Researcher: The target is a YCII-related domain-containing protein from Nocardia alba, possibly just one domain of it: MAHLVYFKKIRDELTEVEYLWGPSRDELDSSLVIDKTTFAALPGPPDSPAGQIILRARRGSDWPEVGVIAS

The starting binder is a nanobody: QVQLVESGGGLVQAGGSLKVSCAASGRISDFYYMAWFRQAPGKEREFVSGIFSGGTTRYADSVKGRFTISRDNTKNTVSLQMDSLKPEDTAVYYCAAPRRPGYNIRGPENYDYWGQGTQVTVSS

The predicted pose of the binder on its target:
């Protein structure tokens, strides 16, 4: 069974971006912060979906507003 | 080294209201989220409400519609307004904050700093 992780951007500042994430659009109870320069994340993989969010940002040239990750 | 101090607890009759507040020694804007937990005698500590740095709030189902969490960066406090109180709300209420973002705002294991608690007692 695939596990889905939903995420939503809640802050996008000069040096960092913050996401909420969770198992459904109504259960975004976890957070993470990504440094936009170094791509360091708190928490980082494997404890968060930060790696996939970073990959999408690099491919799309912008930090995504929302999304879902199948794993 | 962050210190959290709760205040505002007390005795109130069922149906009444009470506001508890949490003061922090550091700036509350530096925390990615803060939360209130409560613990009744013989029970495990449970999540009540939380607030993320951007202002997004979360509530336990048992308190939705009755409790309101808020943050005041000027006063450097996080408060919990508790309306329509029930005897089942009787507990020690704890304020909590993490060192860094965690997995889940609802999980007590994701918090590093805890206050000493304030007693809320709701008489029938």
């Amino acid at each position: 069974m695939a596990h889905l992780v939903y995420f939503k951007k809640i802050r996008d500042e000069l040096t960092e971006v913050e996401y909420l994430w969770g198992p459904s659009r109504d259960e975004l109870d976890s957070s993470l912060v990504i440094d936009k320069t170094t791509f360091a994340a708190l928490p980082g993989p494997p404890d968060s979906p930060a790696g996939q969010i970073i990959l999408r940002a690099r491919r799309g040239s912008d930090w995504p507003e929302v999304g879902v990750i199948a794993s | 080294q962050v210190q959290l101090v709760e205040s505002g607890g007390g005795l109130v009759q069922a149906g009444g209201s009470l506001k508890v507040s949490c003061a922090a020694s550091g700036r509350i804007s530096d925390f990615y989220y803060m939360a209130w937990f409560r613990q009744a005698p013989g029970k495990e500590r449970e999540f009540v409400s939380g607030i993320f740095s951007g202002g997004t709030t979360r509530y336990a189902d048992s308190v939705k519609g009755r409790f309101t969490i808020s943050r005041d960066n000027t006063k450097n406090t996080v408060s919990l307004q508790m309306d329509s109180l029930k005897p089942e709300d009787t507990a020690v209420y704890y304020c909590a904050a993490p060192r860094r973002p965690g997995y889940n705002i609802r999980g007590p294991e994701n918090y590093d700093y805890w206050g000493q608690g304030t007693q809320v007692t709701v008489s029938s």

Where do they meet?

Modeller: Mostly along the target's strands, and at its loop residue D29. Numbering runs sequentially along each chain, with no antibody scheme. The binder's R58 and R106 form salt bridges with D29, while its CDR3 backbone hydrogen-bonds to target D29, S30 and S31. In CDR2, F52 and T56 rest on target L20, and S53 hydrogen-bonds to target E18. Binder Y32 and P101 meet target V33 and L42, respectively. All structures and rankings here are predictions, untested by experiment.

Researcher: The first step combines R58→V, P101→S, Y103→E and N104→R in the binder. How does it fare?

Modeller: It ranks far lower than the start, and the binder cannot be placed reliably. Valine cannot reproduce R58's salt bridge to target D29 or its hydrogen bond to the target L28 backbone. That may contribute, but the CDR3 changes could matter as much.

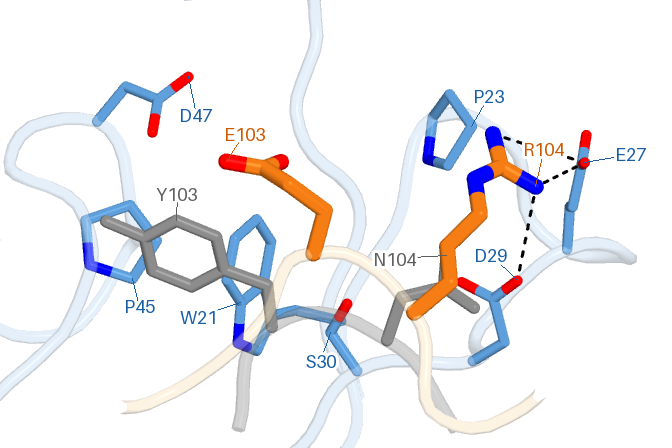
Binder Y103→E and N104→R near target D29, S30 and D47, with old side chains gray, new ones orange and target residues blue. The close-ups each come from a single predicted structure, whose polar contacts are dashed; some don't hold up in repeat predictions, and the text doesn't count them.

Researcher: What about F52→L alone, in CDR2?

Modeller: That also ranks far lower. F52 lies against target L20, D29 and S31, whereas leucine yields no dependable arrangement. Since both are hydrophobic, the ring's size or flat shape probably matters.

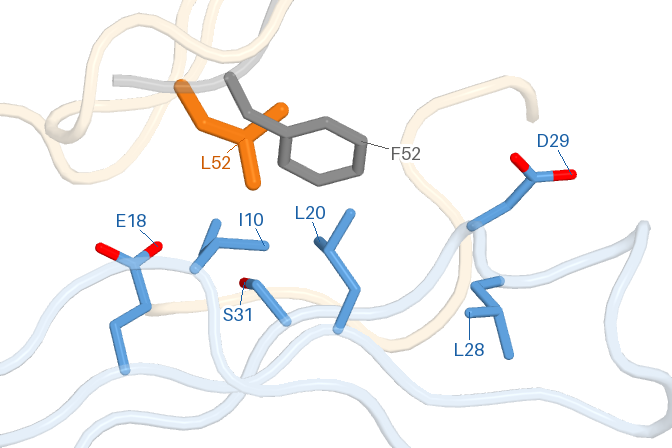
Binder F52→L beside target L20, D29 and S31.

Researcher: And Y103→R, in CDR3?

Modeller: The rank is about the same, so the start stays. Tyrosine only grazes target D29, S30, S31 and D47, and arginine grazes D29 and S30. Binder F52 adds contact with target I10, without evident benefit. The side chain at 103 seems to contribute little.

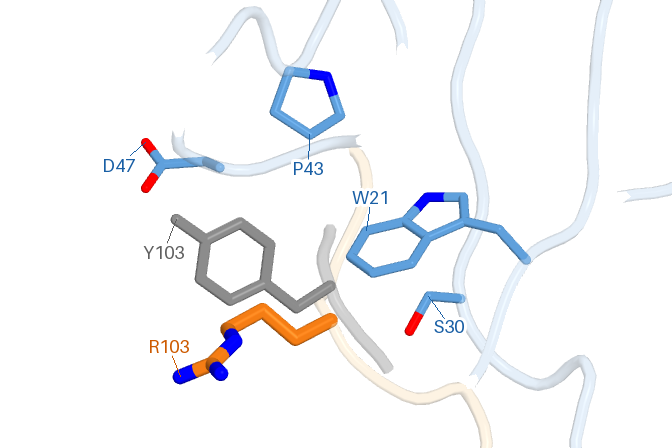
Binder Y103→R with target W21, S30, P43 and D47.

Researcher: Suppose Y103→R comes with P101→S, G102→R and R106→E.

Modeller: Then the design ranks far lower, with no trustworthy model of the complex. Glutamate puts a negative charge where R106 pairs with the acidic target D29, and arginine adds bulk where G102 bonds to target S31, backbone to backbone. Either could hurt, but neither is isolated.

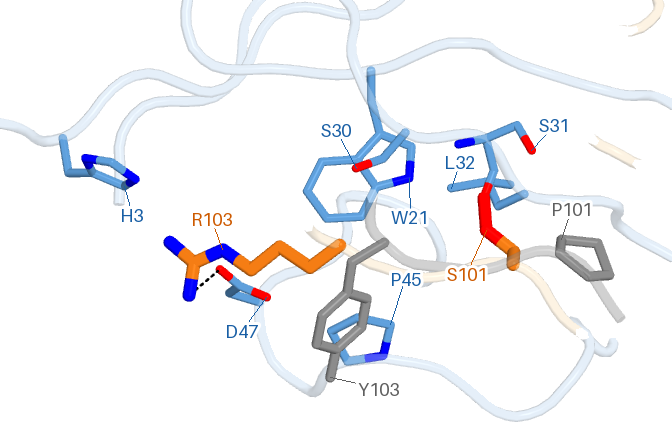
Binder Y103→R and P101→S near target S30, S31 and P45.

Researcher: How do R58→K and G102→D do together?

Modeller: They rank lower than the start. Lysine keeps the bonds to target L28 and D29. Aspartate keeps the backbone bond to target S31 and adds packing against target G44 and P45. The contacts don't explain the drop.

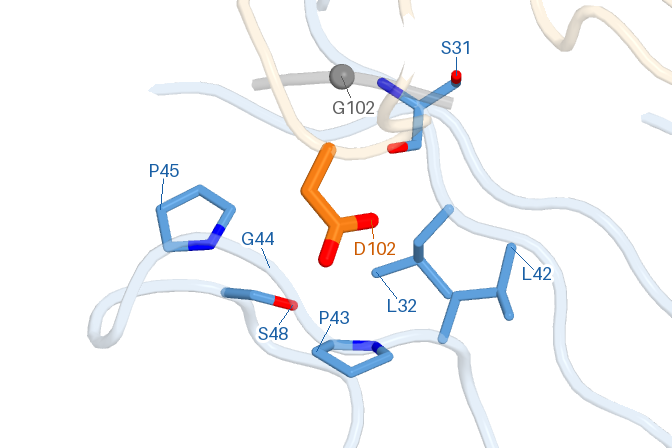
Binder G102→D beside target S31, G44 and P45.

Researcher: What does F52→M do?

Modeller: It ranks lower. The ring's contacts with target L20, D29 and S31 give way to an uncertain placement. Flexible methionine, like branched leucine, appears a poor substitute for a rigid aromatic face.

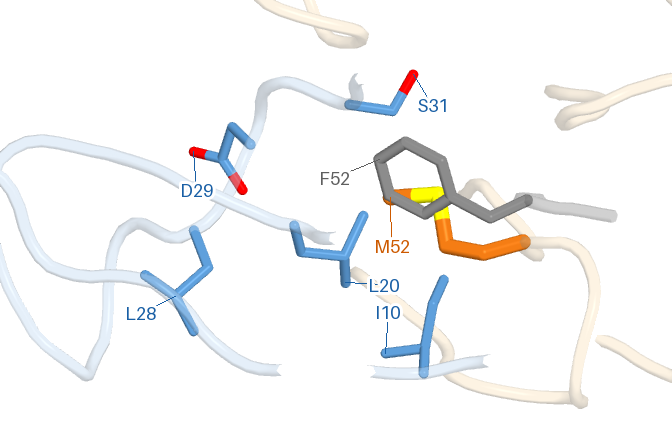
Binder F52→M among target I10, L20, D29 and S31.

Researcher: Next come Y32→F, S53→N, R58→H and Y103→H.

Modeller: This set ranks far lower, and how it docks is unclear. Histidine is shorter than arginine and mostly neutral, so it would struggle to pair with target D29. Asparagine might also disturb serine's bond to target E18, but the effects cannot be separated.

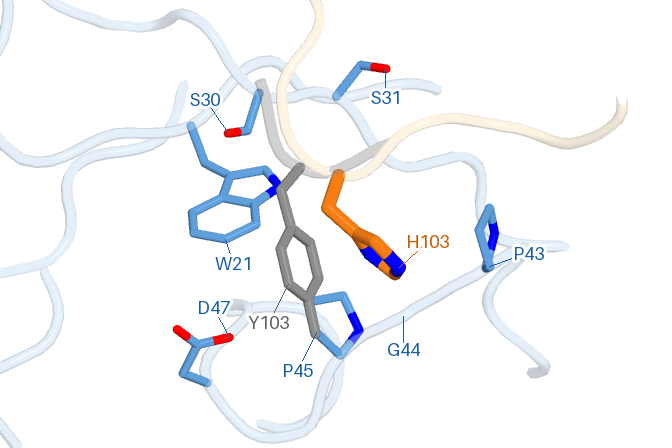
Binder Y103→H near target S30, S31 and D47.

Researcher: What happens with Y33→L, in CDR1?

Modeller: The ranking hardly moves, and the start remains the best design so far. Tyrosine only brushes target S31, and leucine makes no lasting contact. Binder F52 and T56 both pick up target I10 while losing target D29 and L20, respectively, which looks like an even trade.

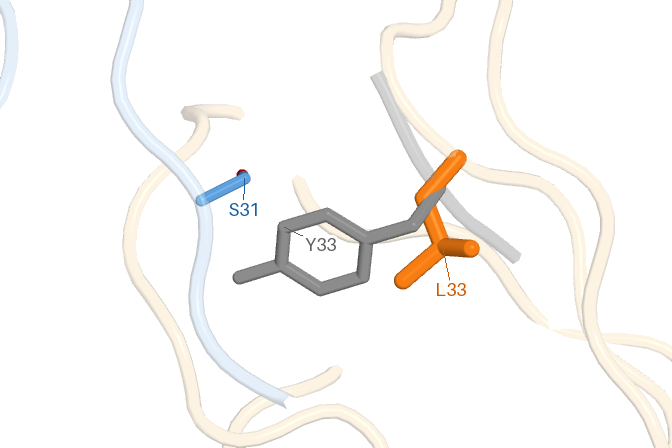
Binder Y33→L beside target S31.

Researcher: And G102→A, in CDR3?

Modeller: It ranks lower. Glycine bonds to the backbone of target S31, but with alanine the complex is too uncertain to read. Glycine can adopt backbone angles that other residues resist, and this loop may rely on that, which would also fit the aspartate and arginine variants.

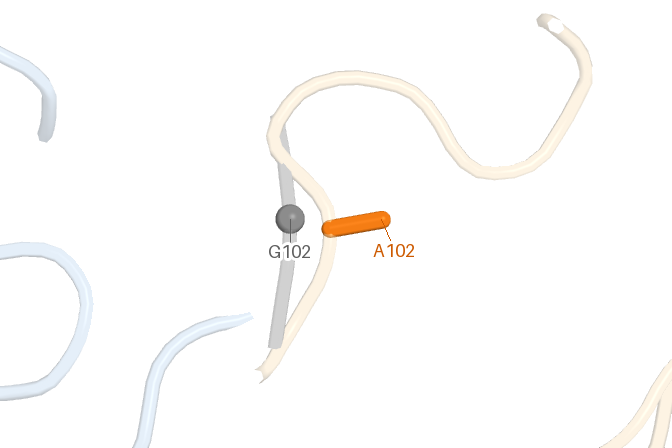
Binder G102→A, with no target residue near enough to draw.

Researcher: How about T56→V with Y103→G?

Modeller: The pair ranks higher and becomes the best design so far. In CDR2, threonine touches target L20, while valine reaches both I10 and L20. Swapping a hydroxyl for a methyl plausibly suits this hydrophobic patch. Position 103 still only skims the target, although glycine could ease the loop's shape, so neither change gets sole credit.

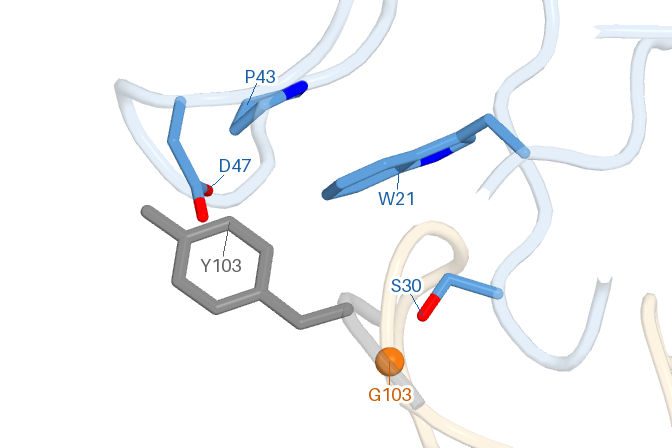
Binder Y103→G with target W21, S30, P43 and D47.

Researcher: On that new background, what do N104→R and Y111→F do?

Modeller: They rank far lower. N104 sits against target D29, whereas arginine scarcely reaches D29 and S30. Binder F52 also loses target D29, and V56 loses target L20. Position 111, later in CDR3, has no steady contact either way, so the long arginine is the likelier cause, though it isn't tested alone.

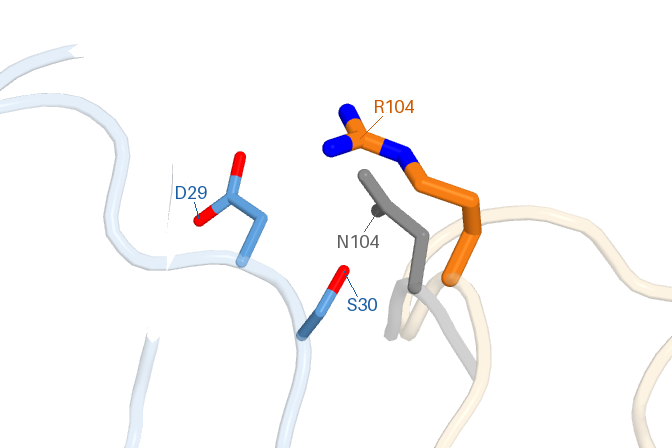
Binder N104→R beside target D29 and S30.

Researcher: What about R106→G, also in CDR3?

Modeller: It ranks lower than the best design so far. Arginine both packs against target D29 and forms a salt bridge with it, and glycine does neither. That suggests a long, positive side chain is useful here.

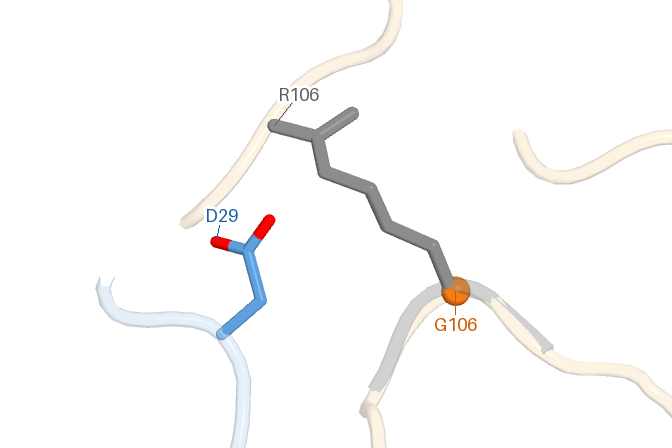
Binder R106→G beside target D29.

Researcher: And P101→V, earlier in that loop?

Modeller: This ranks higher and is carried forward. Proline rests on target L42, while valine rests on the neighbouring P43. Both contacts are nonpolar, so the exchange alone doesn't explain the gain.

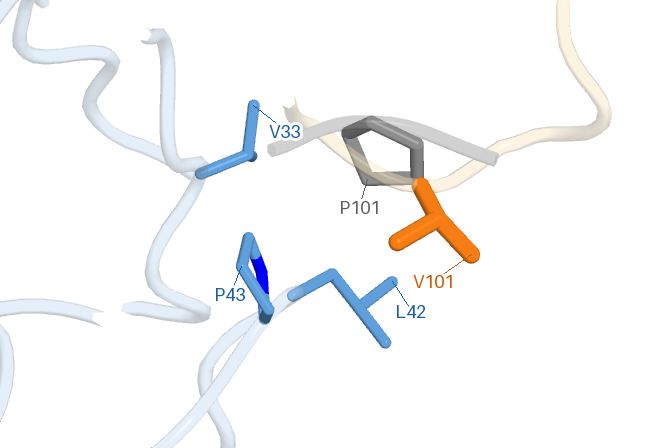
Binder P101→V with target V33, L42 and P43.

Researcher: The next step makes Y33→R, G54→A and R58→K, along with V101→P.

Modeller: Together they rank higher, and all are kept. In CDR2, glycine at 54 barely meets the target, but alanine packs against target I10, plausibly extending the hydrophobic contact. K58 preserves the bonds to target L28 and D29, the restored proline trades target P43 for V33 and L42, and position 33 still only brushes target S31. Binder F52 exchanges target D29 for I10, and G102 gains a backbone hydrogen bond to target S31. The gain belongs to the set, so it doesn't show that proline beats valine.

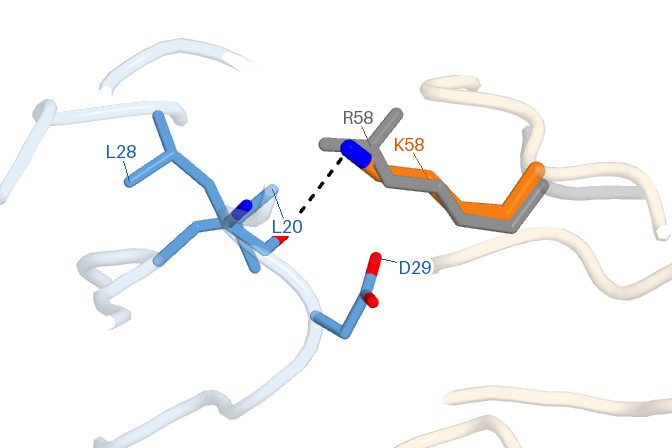
Binder R58→K near target L20, L28 and D29.

Researcher: What does F52→Y do from there?

Modeller: Tyrosine ranks higher, giving a new best design so far. The ring stays against target I10 and L20, gives up packing on target S31, and gains a hydrogen bond to the target D29 backbone. Unlike leucine or methionine, tyrosine preserves the aromatic face, and its hydroxyl probably adds a polar anchor.

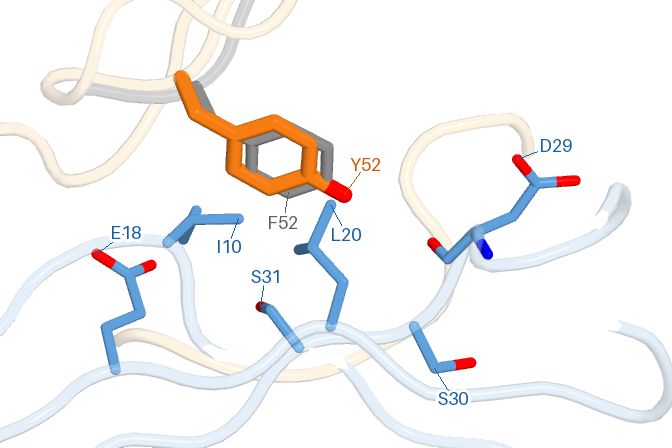
Binder F52→Y among target I10, L20, D29 and S31.

Researcher: And K58→L, in CDR2?

Modeller: The design ranks lower, so lysine stays. Leucine touches target D29 but loses the salt bridge and the hydrogen bond to the target L28 backbone. Binder Y52 also loses its bond to D29 while settling against target S31. Packing alone apparently cannot replace the charged group.

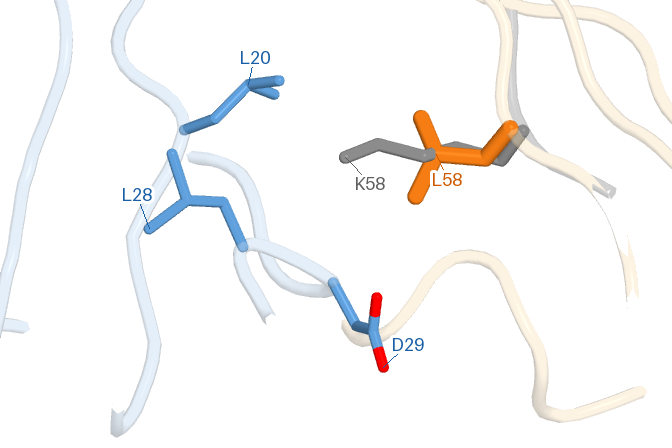
Binder K58→L near target L20, L28 and D29.

Researcher: Which design comes out best overall?

Modeller: The one carrying Y33→R, F52→Y, G54→A, T56→V, R58→K and Y103→G. It ranks far higher than the start, and its interface is predicted with confidence.

Its sequence is: QVQLVESGGGLVQAGGSLKVSCAASGRISDFYRMAWFRQAPGKEREFVSGIYSAGVTKYADSVKGRFTISRDNTKNTVSLQMDSLKPEDTAVYYCAAPRRPGGNIRGPENYDYWGQGTQVTVSS

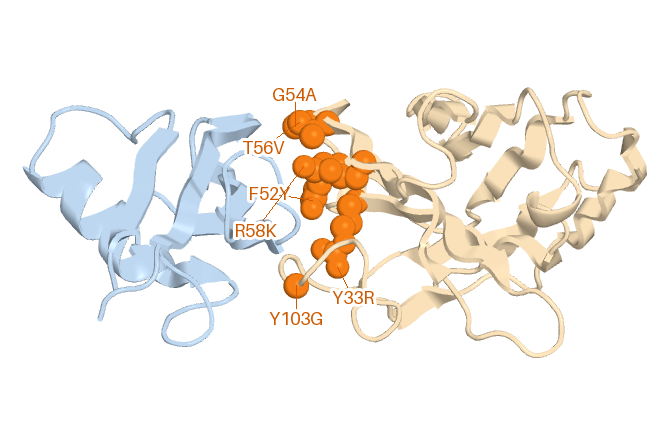
The whole final complex, with the target pale blue, the binder pale orange and side chains that differ from the start as orange spheres.

Researcher: So what does this target want from a binder?

Modeller: The predictions favor positive charge around target D29, from lysine or arginine at binder position 58 and arginine at 106. They favor an aromatic ring at 52, preferably tyrosine, covering target I10 and L20 while bonding to the D29 backbone. Small nonpolar residues at binder 54 and 56 fit against I10, though each arrives with other changes. Binder Y32 and P101 cover target V33, with P101 also reaching target L42, and valine is another option at 101.

CDR3 contributes much through its backbone: G102 and G103 hydrogen-bond to target S31, and I105 bonds to target D29, with binder N104 packed alongside. Binder positions 33 and 103 tolerate quite different side chains. The predictions argue against aliphatic replacements at 52, losing the positive charge at 58 or 106, adding a side chain at 102 and, less certainly, placing arginine at 104.